Student: How does a binder satisfy a surface where acidic side chains crowd around an oily stretch of helix, with a positive charge at its edge? The target here is a HicB-like antitoxin domain-containing protein from an unclassified Candidatus Peregrinibacteria, perhaps just one domain of it, and the binder is a nanobody.
Target sequence: METPTLIGRRLFVDFTLPYLLYIDKILMFKIFTMKTIQFTVYIEQDEDGMFVGSIPAVPSCHAEGKTQAGMMKNLEEVLELCLRNVNKKEVMRTKFIGIQNLELSNA
Starting nanobody: QVQLVESGGGLVQVGGSLRLSCVVSGSVRRMPLMGWYRQAPGKRREMVADILSNGLAAYAGSVKGRFTISRDNAKKTSYLQMNNVKPEDTGVYYCRLLSSGEYWGQGTQVTVSS

Backbone model:
């Protein structure tokens, strides 16, 4: 064995430049997440290929779009209108736990 | 092709009433949000009223209590009932539909005279 043990197996990477970008990302993430309210969106695609989204926690809050991203953008505008007439404290009283299927057999 | 056609605009005296209609034609499966906007000369187009498919409505503060938005989903039509109109209500009124995309009518003129 002529090859000495290489320190290269423990590669030390200089993170000086990424460190500055990393700090900025953490600060931006922290600022934005402190001011957001999250809603669960139930997304379907109908027989015409249209994406349809609804927010179960907010009554009658739904939108559609030719793409999922377009539907989500439309849904944000609809949601803002829905929330003008709803007590946000009451909407936030429920917690999303999950989705399950209920199967109904033909006799 | 989706088209929005406004009607019912015209001249109305201060304190009077006017009803605008907007009919949606073309292939539209869902109409989650319809609205009315207006633009006075030299000003930006502003929201007047919005209505969801279930009838939930919202209004600009300047028209609240005087204007009523409604819709007939079977006829694909929205209505704006304008009561107790004021000179500042003068402008071109546009119907808006948010469906798979954003659609606008060509506008109908409302002129409030003293």
């Amino acid at each position: 064995m002529e090859t000495p043990t290489l320190i290269g197996r423990r590669l030390f990477v200089d993170f000086t430049l990424p460190y500055l970008l990393y700090i900025d990302k953490i600060l931006m993430f922290k600022i934005f997440t402190m001011k957001t309210i999250q809603f669960t969106v139930y997304i379907e695609q109908d027989e015409d290929g249209m994406f349809v989204g609804s927010i179960p926690a907010v009554p009658s809050c739904h939108a559609e779009g030719k793409t999922q991203a377009g539907m989500m953008k439309n849904l944000e505008e609809v949601l803002e209108l829905c929330l003008r007439n709803v007590n946000k404290k009451e909407v936030m009283r429920t917690k999303f736990i999950g989705i399950q299927n209920l199967e109904l057999s033909n006799a | 092709q989706v088209q929005l056609v406004e009607s019912g605009g015209g001249l109305v005296q201060v304190g009077g009433s006017l009803r605008l209609s907007c009919v949606v034609s073309g292939s539209v499966r869902r109409m989650p949000l319809m609205g009315w906007y207006r633009q006075a000369p030299g000003k930006r187009r502003e929201m007047v009223a919005d209505i969801l498919s279930n009838g939930l409505a919202a209004y600009a503060g300047s028209v609240k209590g005087r204007f009523t938005i409604s819709r007939d989903n079977a006829k694909k039509t929205s209505y704006l009932q304008m009561n107790n109109v004021k000179p500042e209500d003068t402008g071109v009124y546009y119907c808006r539909l948010l469906s798979s995309g954003e659609y606008w009518g060509q506008g109908t003129q409302v002129t409030v005279s003293s």
Which residues meet, counting sequentially along each chain?

Tutor: On the target, the acids are Asp46, Asp48, Glu64 and Glu77, the oily stretch is Val78, Leu81 and Cys82, and the positive charge is Arg84. On the nanobody, Arg29 and Arg30 in CDR1 form salt bridges with the acids around Asp46, and Arg30 also reaches Glu64. Pro32 touches His62 and Ala63, while Leu33 meets Val78. In CDR2, Leu52 covers Leu81 and Cys82, Asn54 hydrogen-bonds to Ser60, and Ala58 lies against Arg84. In CDR3, Arg96 pairs with Glu77, Leu98 touches Asn74 and Glu77, and Ser100 meets Met50. All of this is modelled: the structures and the verdicts on each mutation come from computation, not from measured binding.

Student: Take the oily helix first. What does Leu52→Phe/Arg96→His do?

Tutor: This variant is predicted to be severely harmful, so the starting design remains the current lead. Leu52 covers the target's Leu81 and Cys82, and Arg96 pairs with Glu77. With both replaced, the model no longer places either new side chain reliably. Histidine is a weaker positive charge than arginine, which may cost something beside Glu77, but the pair alone cannot show which mutation does the damage.

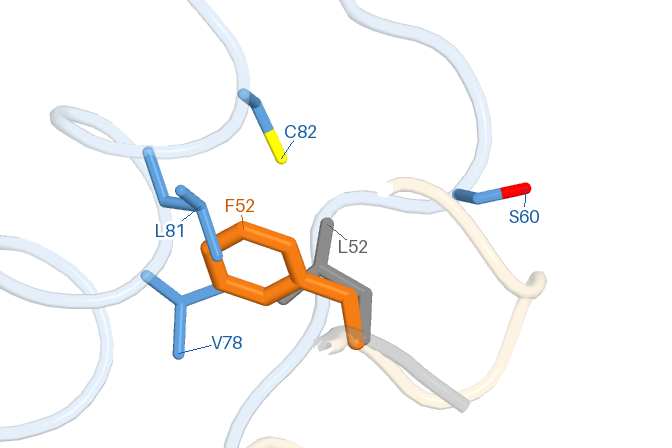
Leu52→Phe laid onto the earlier design's pose, near target residues Ser60, Val78, Leu81 and Cys82; the old side chain is gray, the new one orange and the target blue. These views use one predicted model apiece and draw its polar contacts as dashes; a bond that most other predictions lack is treated as absent in the text.

Student: What about trimming the side chain beside the target's Arg84, with Ala58→Gly?

Tutor: It is predicted to be harmless, with no real gain, and the current lead stays as it is. Ala58 rests against Arg84, and glycine, having no side chain, keeps only a trace of that contact. Meanwhile the binder's Asp50 gains a salt bridge with Arg84, which may make up for the loss.

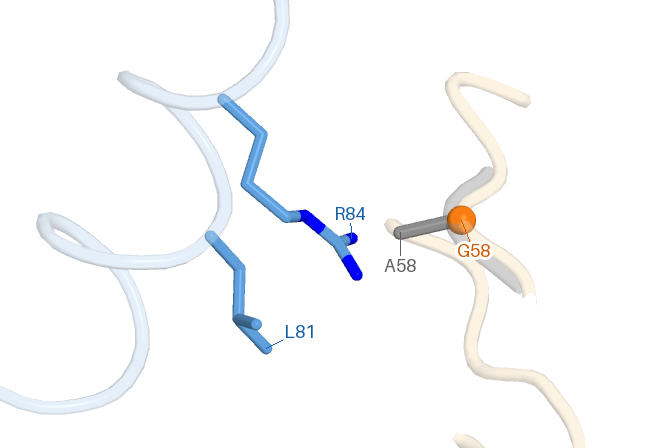
Ala58→Gly beside target residues Leu81 and Arg84.

Student: And Leu52→Phe by itself, with Arg96 left alone?

Tutor: Expected to hurt, and badly; the lead is unchanged. Leucine's contacts with Leu81 and Cys82 give way to a phenylalanine that the model cannot place with confidence. So the Phe52 mutation is enough to cause a large loss without any change at Arg96. The larger, flat ring probably suits this spot less well than leucine does.

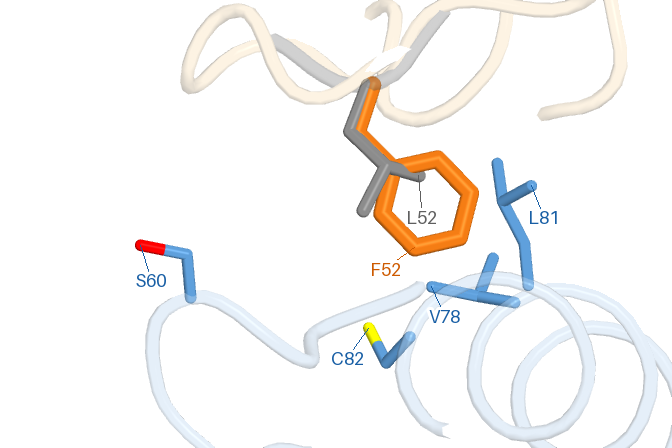
Leu52→Phe alone, laid onto the earlier design's pose, near target residues Ser60, Val78, Leu81 and Cys82.

Student: Back at position 58, what if the side chain grows and gains a charge, as in Ala58→Lys?

Tutor: That mutation is predicted to be harmful, and it is not kept. Alanine's contact with Arg84 is replaced by a lysine with no dependable position in the model. A likely reason is repulsion, since lysine brings a positive charge towards a target residue that is already positive.

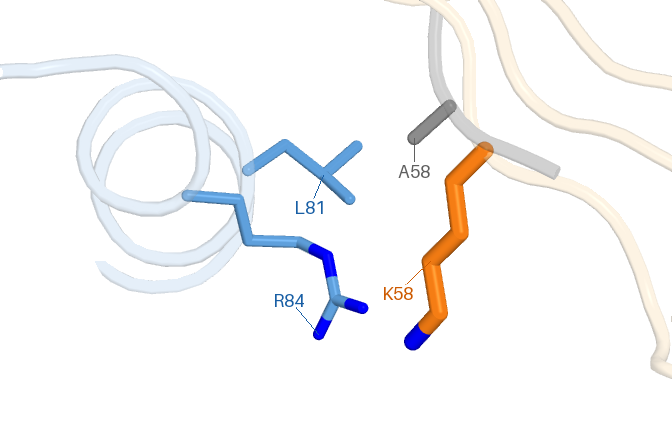
Ala58→Lys beside target residues Leu81 and Arg84.

Student: Leu33 faces Val78. Does the isomer matter, in Leu33→Ile?

Tutor: Hardly, on this background: the mutation is predicted to be harmless, and the lead keeps Leu33. Ile33 touches Glu77, Val78 and Leu81, where leucine met only Val78. Other contacts shift, however. Arg30 loses its salt bridge with Asp46 and Ser99 its hydrogen bond to Glu64, while the backbone of Ser100 gains one to Asn74. The gains and losses may roughly cancel.

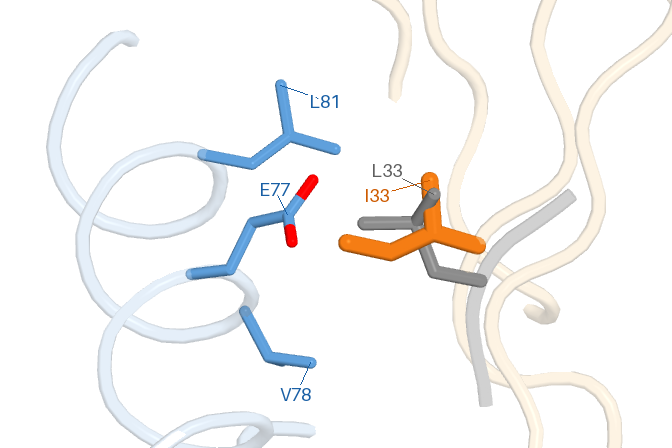
Leu33→Ile near target residues Glu77, Val78 and Leu81.

Student: Next is a double, Ser53→Asp/Leu98→Met. One adds a negative charge in CDR2, the other swaps one oily side chain for another in CDR3.

Tutor: Together they are predicted to be helpful, and this variant becomes the current lead. Ser53 makes only a glancing contact with the target's His62, whereas Asp53 hydrogen-bonds to it. Met98 keeps leucine's contacts with Asn74 and Glu77 and adds Val78. Either change could plausibly contribute, the first through polarity and the second through a longer, flexible side chain, but the pair does not divide the credit.

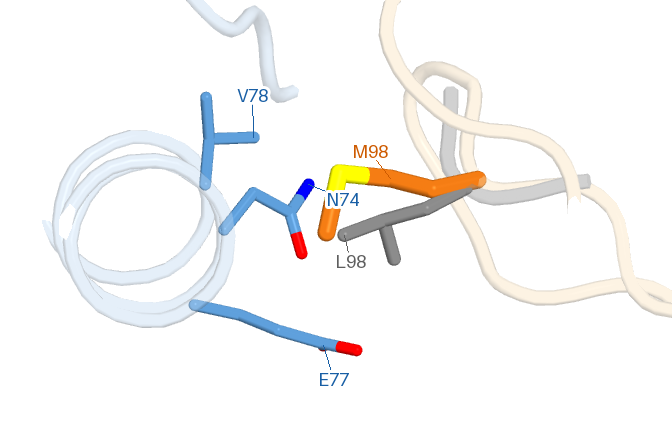
Leu98→Met near target residues Asn74, Glu77 and Val78.

Student: Now the acidic side. What happens with Arg30→Tyr/Ser100→Arg, which removes one arginine and adds another?

Tutor: It is expected to hurt severely, so the lead stands. Arg30 forms salt bridges with Asp46 and Glu64. Ser100 touches Met50, Glu64 and Gly65, and its backbone hydrogen-bonds to Glu64 and Asn74. Neither replacement has a trustworthy position in the model. Losing Arg30's charge beside two acids may be part of the cost, though the share due to Arg100 is unknown.

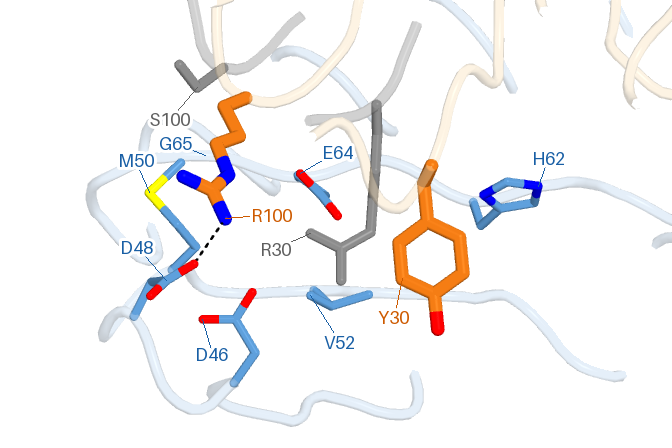
Arg30→Tyr and Ser100→Arg near target residues Asp46, Asp48, Met50, Val52, His62, Glu64 and Gly65.

Student: Would Arg96→Lys/Ser100→Phe be gentler, since lysine keeps the positive charge facing Glu77?

Tutor: No, the double is predicted to be very harmful, and it is dropped. Arg96's salt bridge with Glu77 and Ser100's contacts around Glu64 are both replaced by side chains the model cannot settle. Lysine's charge is evidently not enough to rescue the pair. Beyond that, the contacts don't say which mutation is at fault.

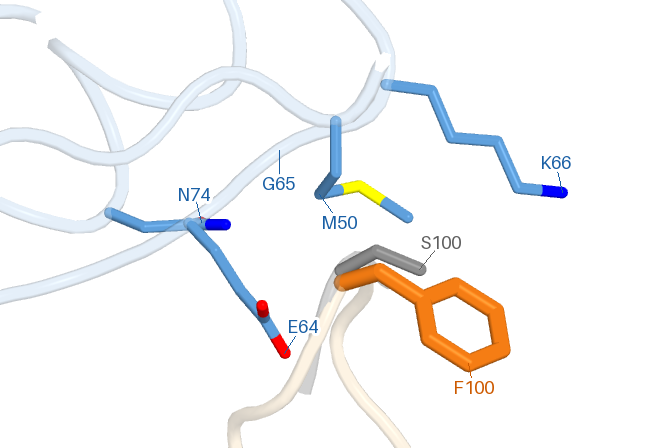
Ser100→Phe near target residues Met50, Glu64, Gly65, Lys66 and Asn74.

Student: The lead has changed since Ala58→Gly was tried. What does the same mutation do now?

Tutor: This time it is predicted to be harmful, and Ala58 stays. In the current lead, alanine touches both Leu81 and Arg84, and glycine retains only a faint contact with Arg84. The backbone of Ser99 also loses its hydrogen bond to Asn74, and Ser100 loses Gly65. No new Asp50 salt bridge appears here, which may be why the outcome differs from the earlier one.

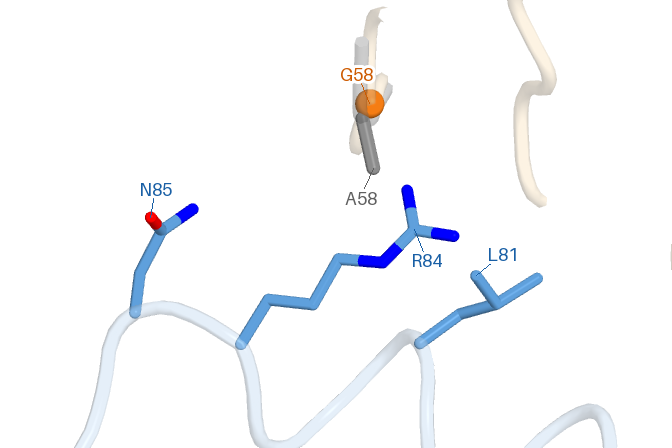
Ala58→Gly on the newer lead, near target residues Leu81, Arg84 and Asn85.

Student: Pro32 sits by His62 and Ala63. What does a large aromatic residue do there, in Pro32→Tyr?

Tutor: The mutation is expected to help, and it is carried forward as the new lead. Proline only grazes His62 and Ala63. Tyr32 lies firmly against both, touches Glu64 and hydrogen-bonds to it. Tyrosine's mix of aromatic surface and a polar hydroxyl probably suits this mixed patch. The arginines also trade roles: Arg29 gains a salt bridge with Glu64, while Arg30 loses its bridges to Asp46 and Glu64.

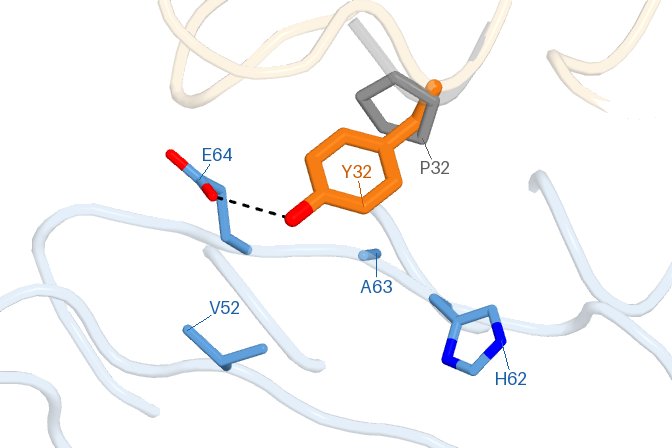
Pro32→Tyr near target residues Val52, His62, Ala63 and Glu64.

Student: Met98 arrived alongside Asp53. What if it goes back, Met98→Leu?

Tutor: The reversal is predicted to be harmless, so the lead keeps methionine. Leu98 holds on to Asn74 but gives up Glu77 and Val78. In exchange, Leu52 and Leu56 gain contact with Leu81, and Ala58 with Arg84. On this background, then, either oily side chain seems to serve at position 98.

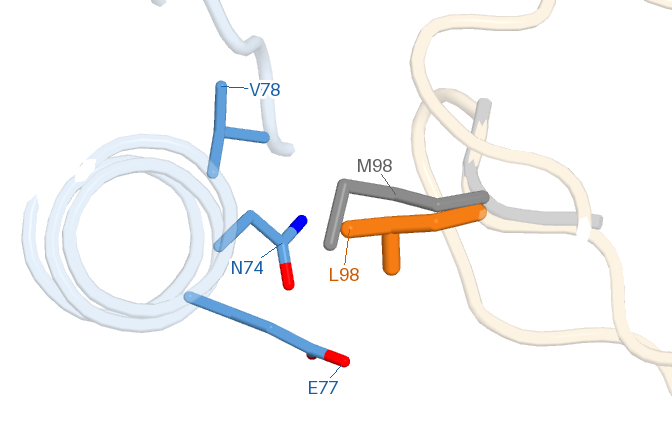
Met98→Leu near target residues Asn74, Glu77 and Val78.

Student: What about Tyr32→Leu/Leu33→Pro, two neighbours in CDR1?

Tutor: A severely harmful variant, by prediction, and the lead is untouched. Tyr32 touches His62, Ala63 and Glu64 and hydrogen-bonds to Glu64, and Leu33 meets Leu81. Neither new residue is placed with any confidence. Leucine has no hydroxyl to replace tyrosine's hydrogen bond, which may account for some of the loss, but Pro33 is changed at the same time.

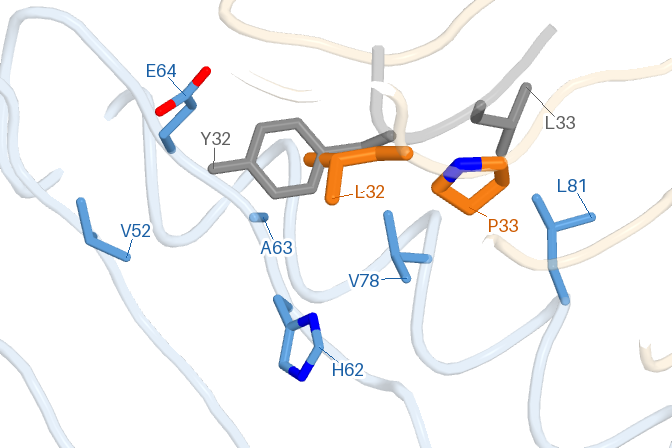
Tyr32→Leu and Leu33→Pro near target residues Val52, His62, Ala63, Glu64, Val78 and Leu81.

Student: Arg30 has lost its salt bridges. So what does Arg30→Gly/Ser100→Tyr do?

Tutor: Very little overall: the pair is predicted to be harmless, and it is not adopted. Arg30 now only skims His62, so glycine gives up little there. Tyr100 keeps Met50 and Glu64, adds Gly65 and Lys66, and its backbone hydrogen-bonds to Asn74. Against that, Asn54 loses its hydrogen bond to Ser60. A small loss in one place could still be hidden by a gain in the other.

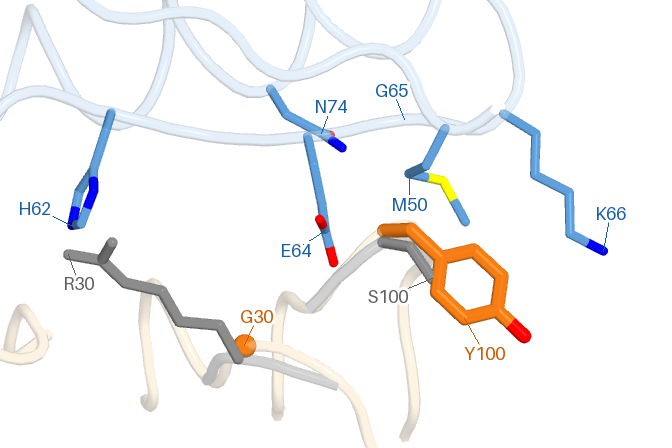
Arg30→Gly and Ser100→Tyr near target residues Met50, His62, Glu64, Gly65, Lys66 and Asn74.

Student: Leu33→Ile was neutral before Tyr32 came in. And now?

Tutor: Now it is predicted to be helpful, and it gives the new current lead. Leu33 touches only Leu81, while Ile33 reaches Glu77, Val78 and Leu81. Arg30 gains His62, Leu52 gains Leu81 and Ala58 gains Arg84. Unlike the first attempt, no contacts are lost elsewhere, which may explain the better result.

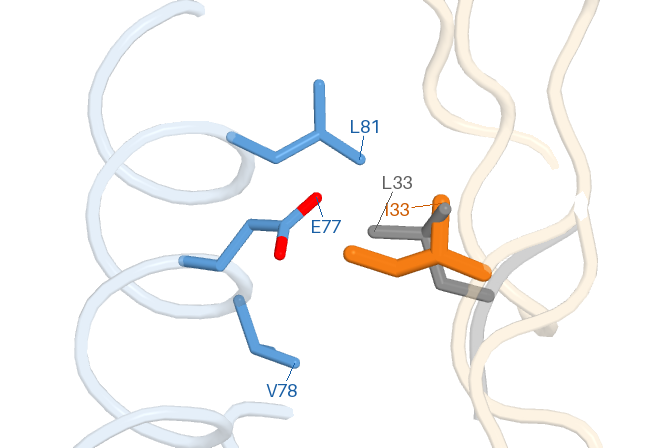
Leu33→Ile on the newer lead, near target residues Glu77, Val78 and Leu81.

Student: What about Tyr59→Arg/Ser100→Thr?

Tutor: That one is expected to hurt, and the lead holds. The contacts explain little. Residue 59 brushes Arg84 before and after, and Thr100 repeats serine's contacts with Met50, Glu64 and Asn74. The only listed loss is Arg30's contact with His62. Placing Arg59 near the target's Arg84 sets like charges together, a possible cause, but the two mutations are not separated.

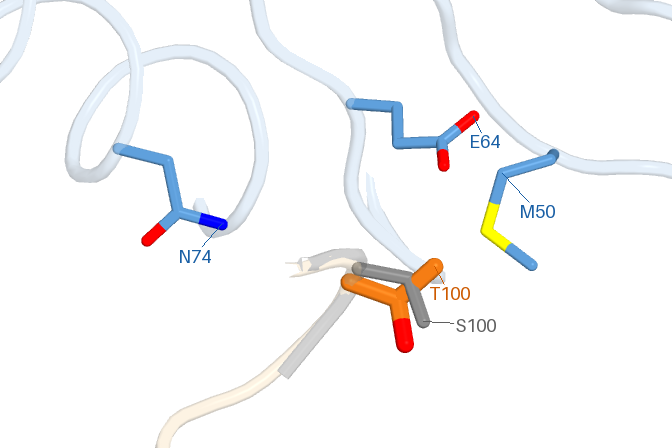
Ser100→Thr near target residues Met50, Glu64 and Asn74.

Student: And at the rim of CDR2, Leu56→Asn?

Tutor: Predicted to be harmless, neither gaining nor losing much, so Leu56 stays. Leucine rests against the target's Asn85, and asparagine only just reaches it. This contact probably contributes little to the predicted binding.

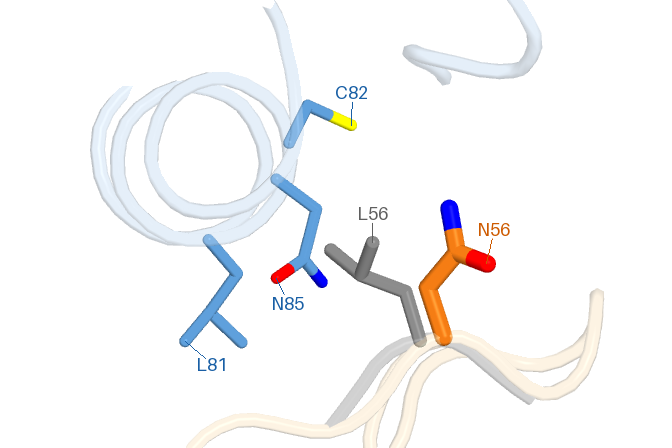
Leu56→Asn near target residues Leu81, Cys82 and Asn85.

Student: With every variant covered, which design is the overall best?

Tutor: The lead set by Ile33, which combines Pro32→Tyr, Leu33→Ile, Ser53→Asp and Leu98→Met. It is predicted to be far better than the start, though its modelled interface carries only moderate confidence.
Final nanobody: QVQLVESGGGLVQVGGSLRLSCVVSGSVRRMYIMGWYRQAPGKRREMVADILDNGLAAYAGSVKGRFTISRDNAKKTSYLQMNNVKPEDTGVYYCRLMSSGEYWGQGTQVTVSS

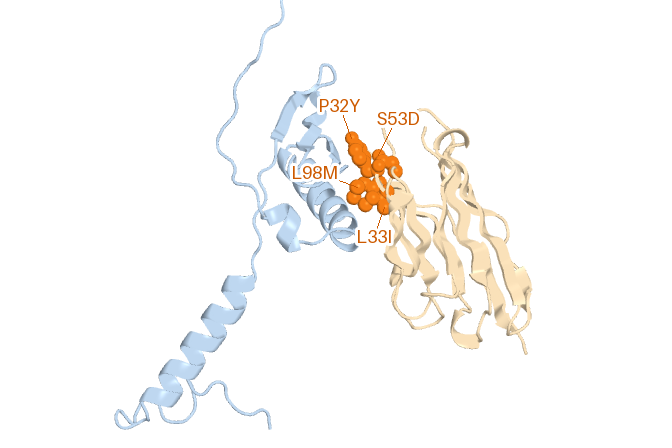
The whole final complex, with the target pale blue, the binder pale orange and the side chains that differ from the start shown as orange spheres.

Student: So what does this target want from a binder?

Tutor: Over the oily helix, the predictions favor leucine at 52, where phenylalanine alone is badly harmful, and isoleucine at 33, whose benefit depends on the background. Position 98 accepts leucine or methionine. Against His62, Ala63 and Glu64, they favor tyrosine at 32.

Facing the acids, the final model has Arg29 bridging Asp46, Asp48 and Glu64, and Arg96 bridging Glu77. Keeping both is prudent, although Arg29 is never tested, and Arg96 is changed only in failing pairs. Arg30 seems less needed once Arg29 reaches Glu64.

Beside Arg84, a small, uncharged alanine at 58 is the safest choice: lysine hurts, and glycine ranges from neutral to harmful. Added positive charge there is best avoided. Serine at 100 is a sound default, since tyrosine is tolerated alongside Gly30, while arginine, phenylalanine and threonine appear only in harmful pairs. The value of Asp53 remains uncertain, because it arrives with Met98 and its hydrogen bond to His62 is absent from the final model. One flaw also remains: the binder's Asp50 sits close to Glu77, negative against negative.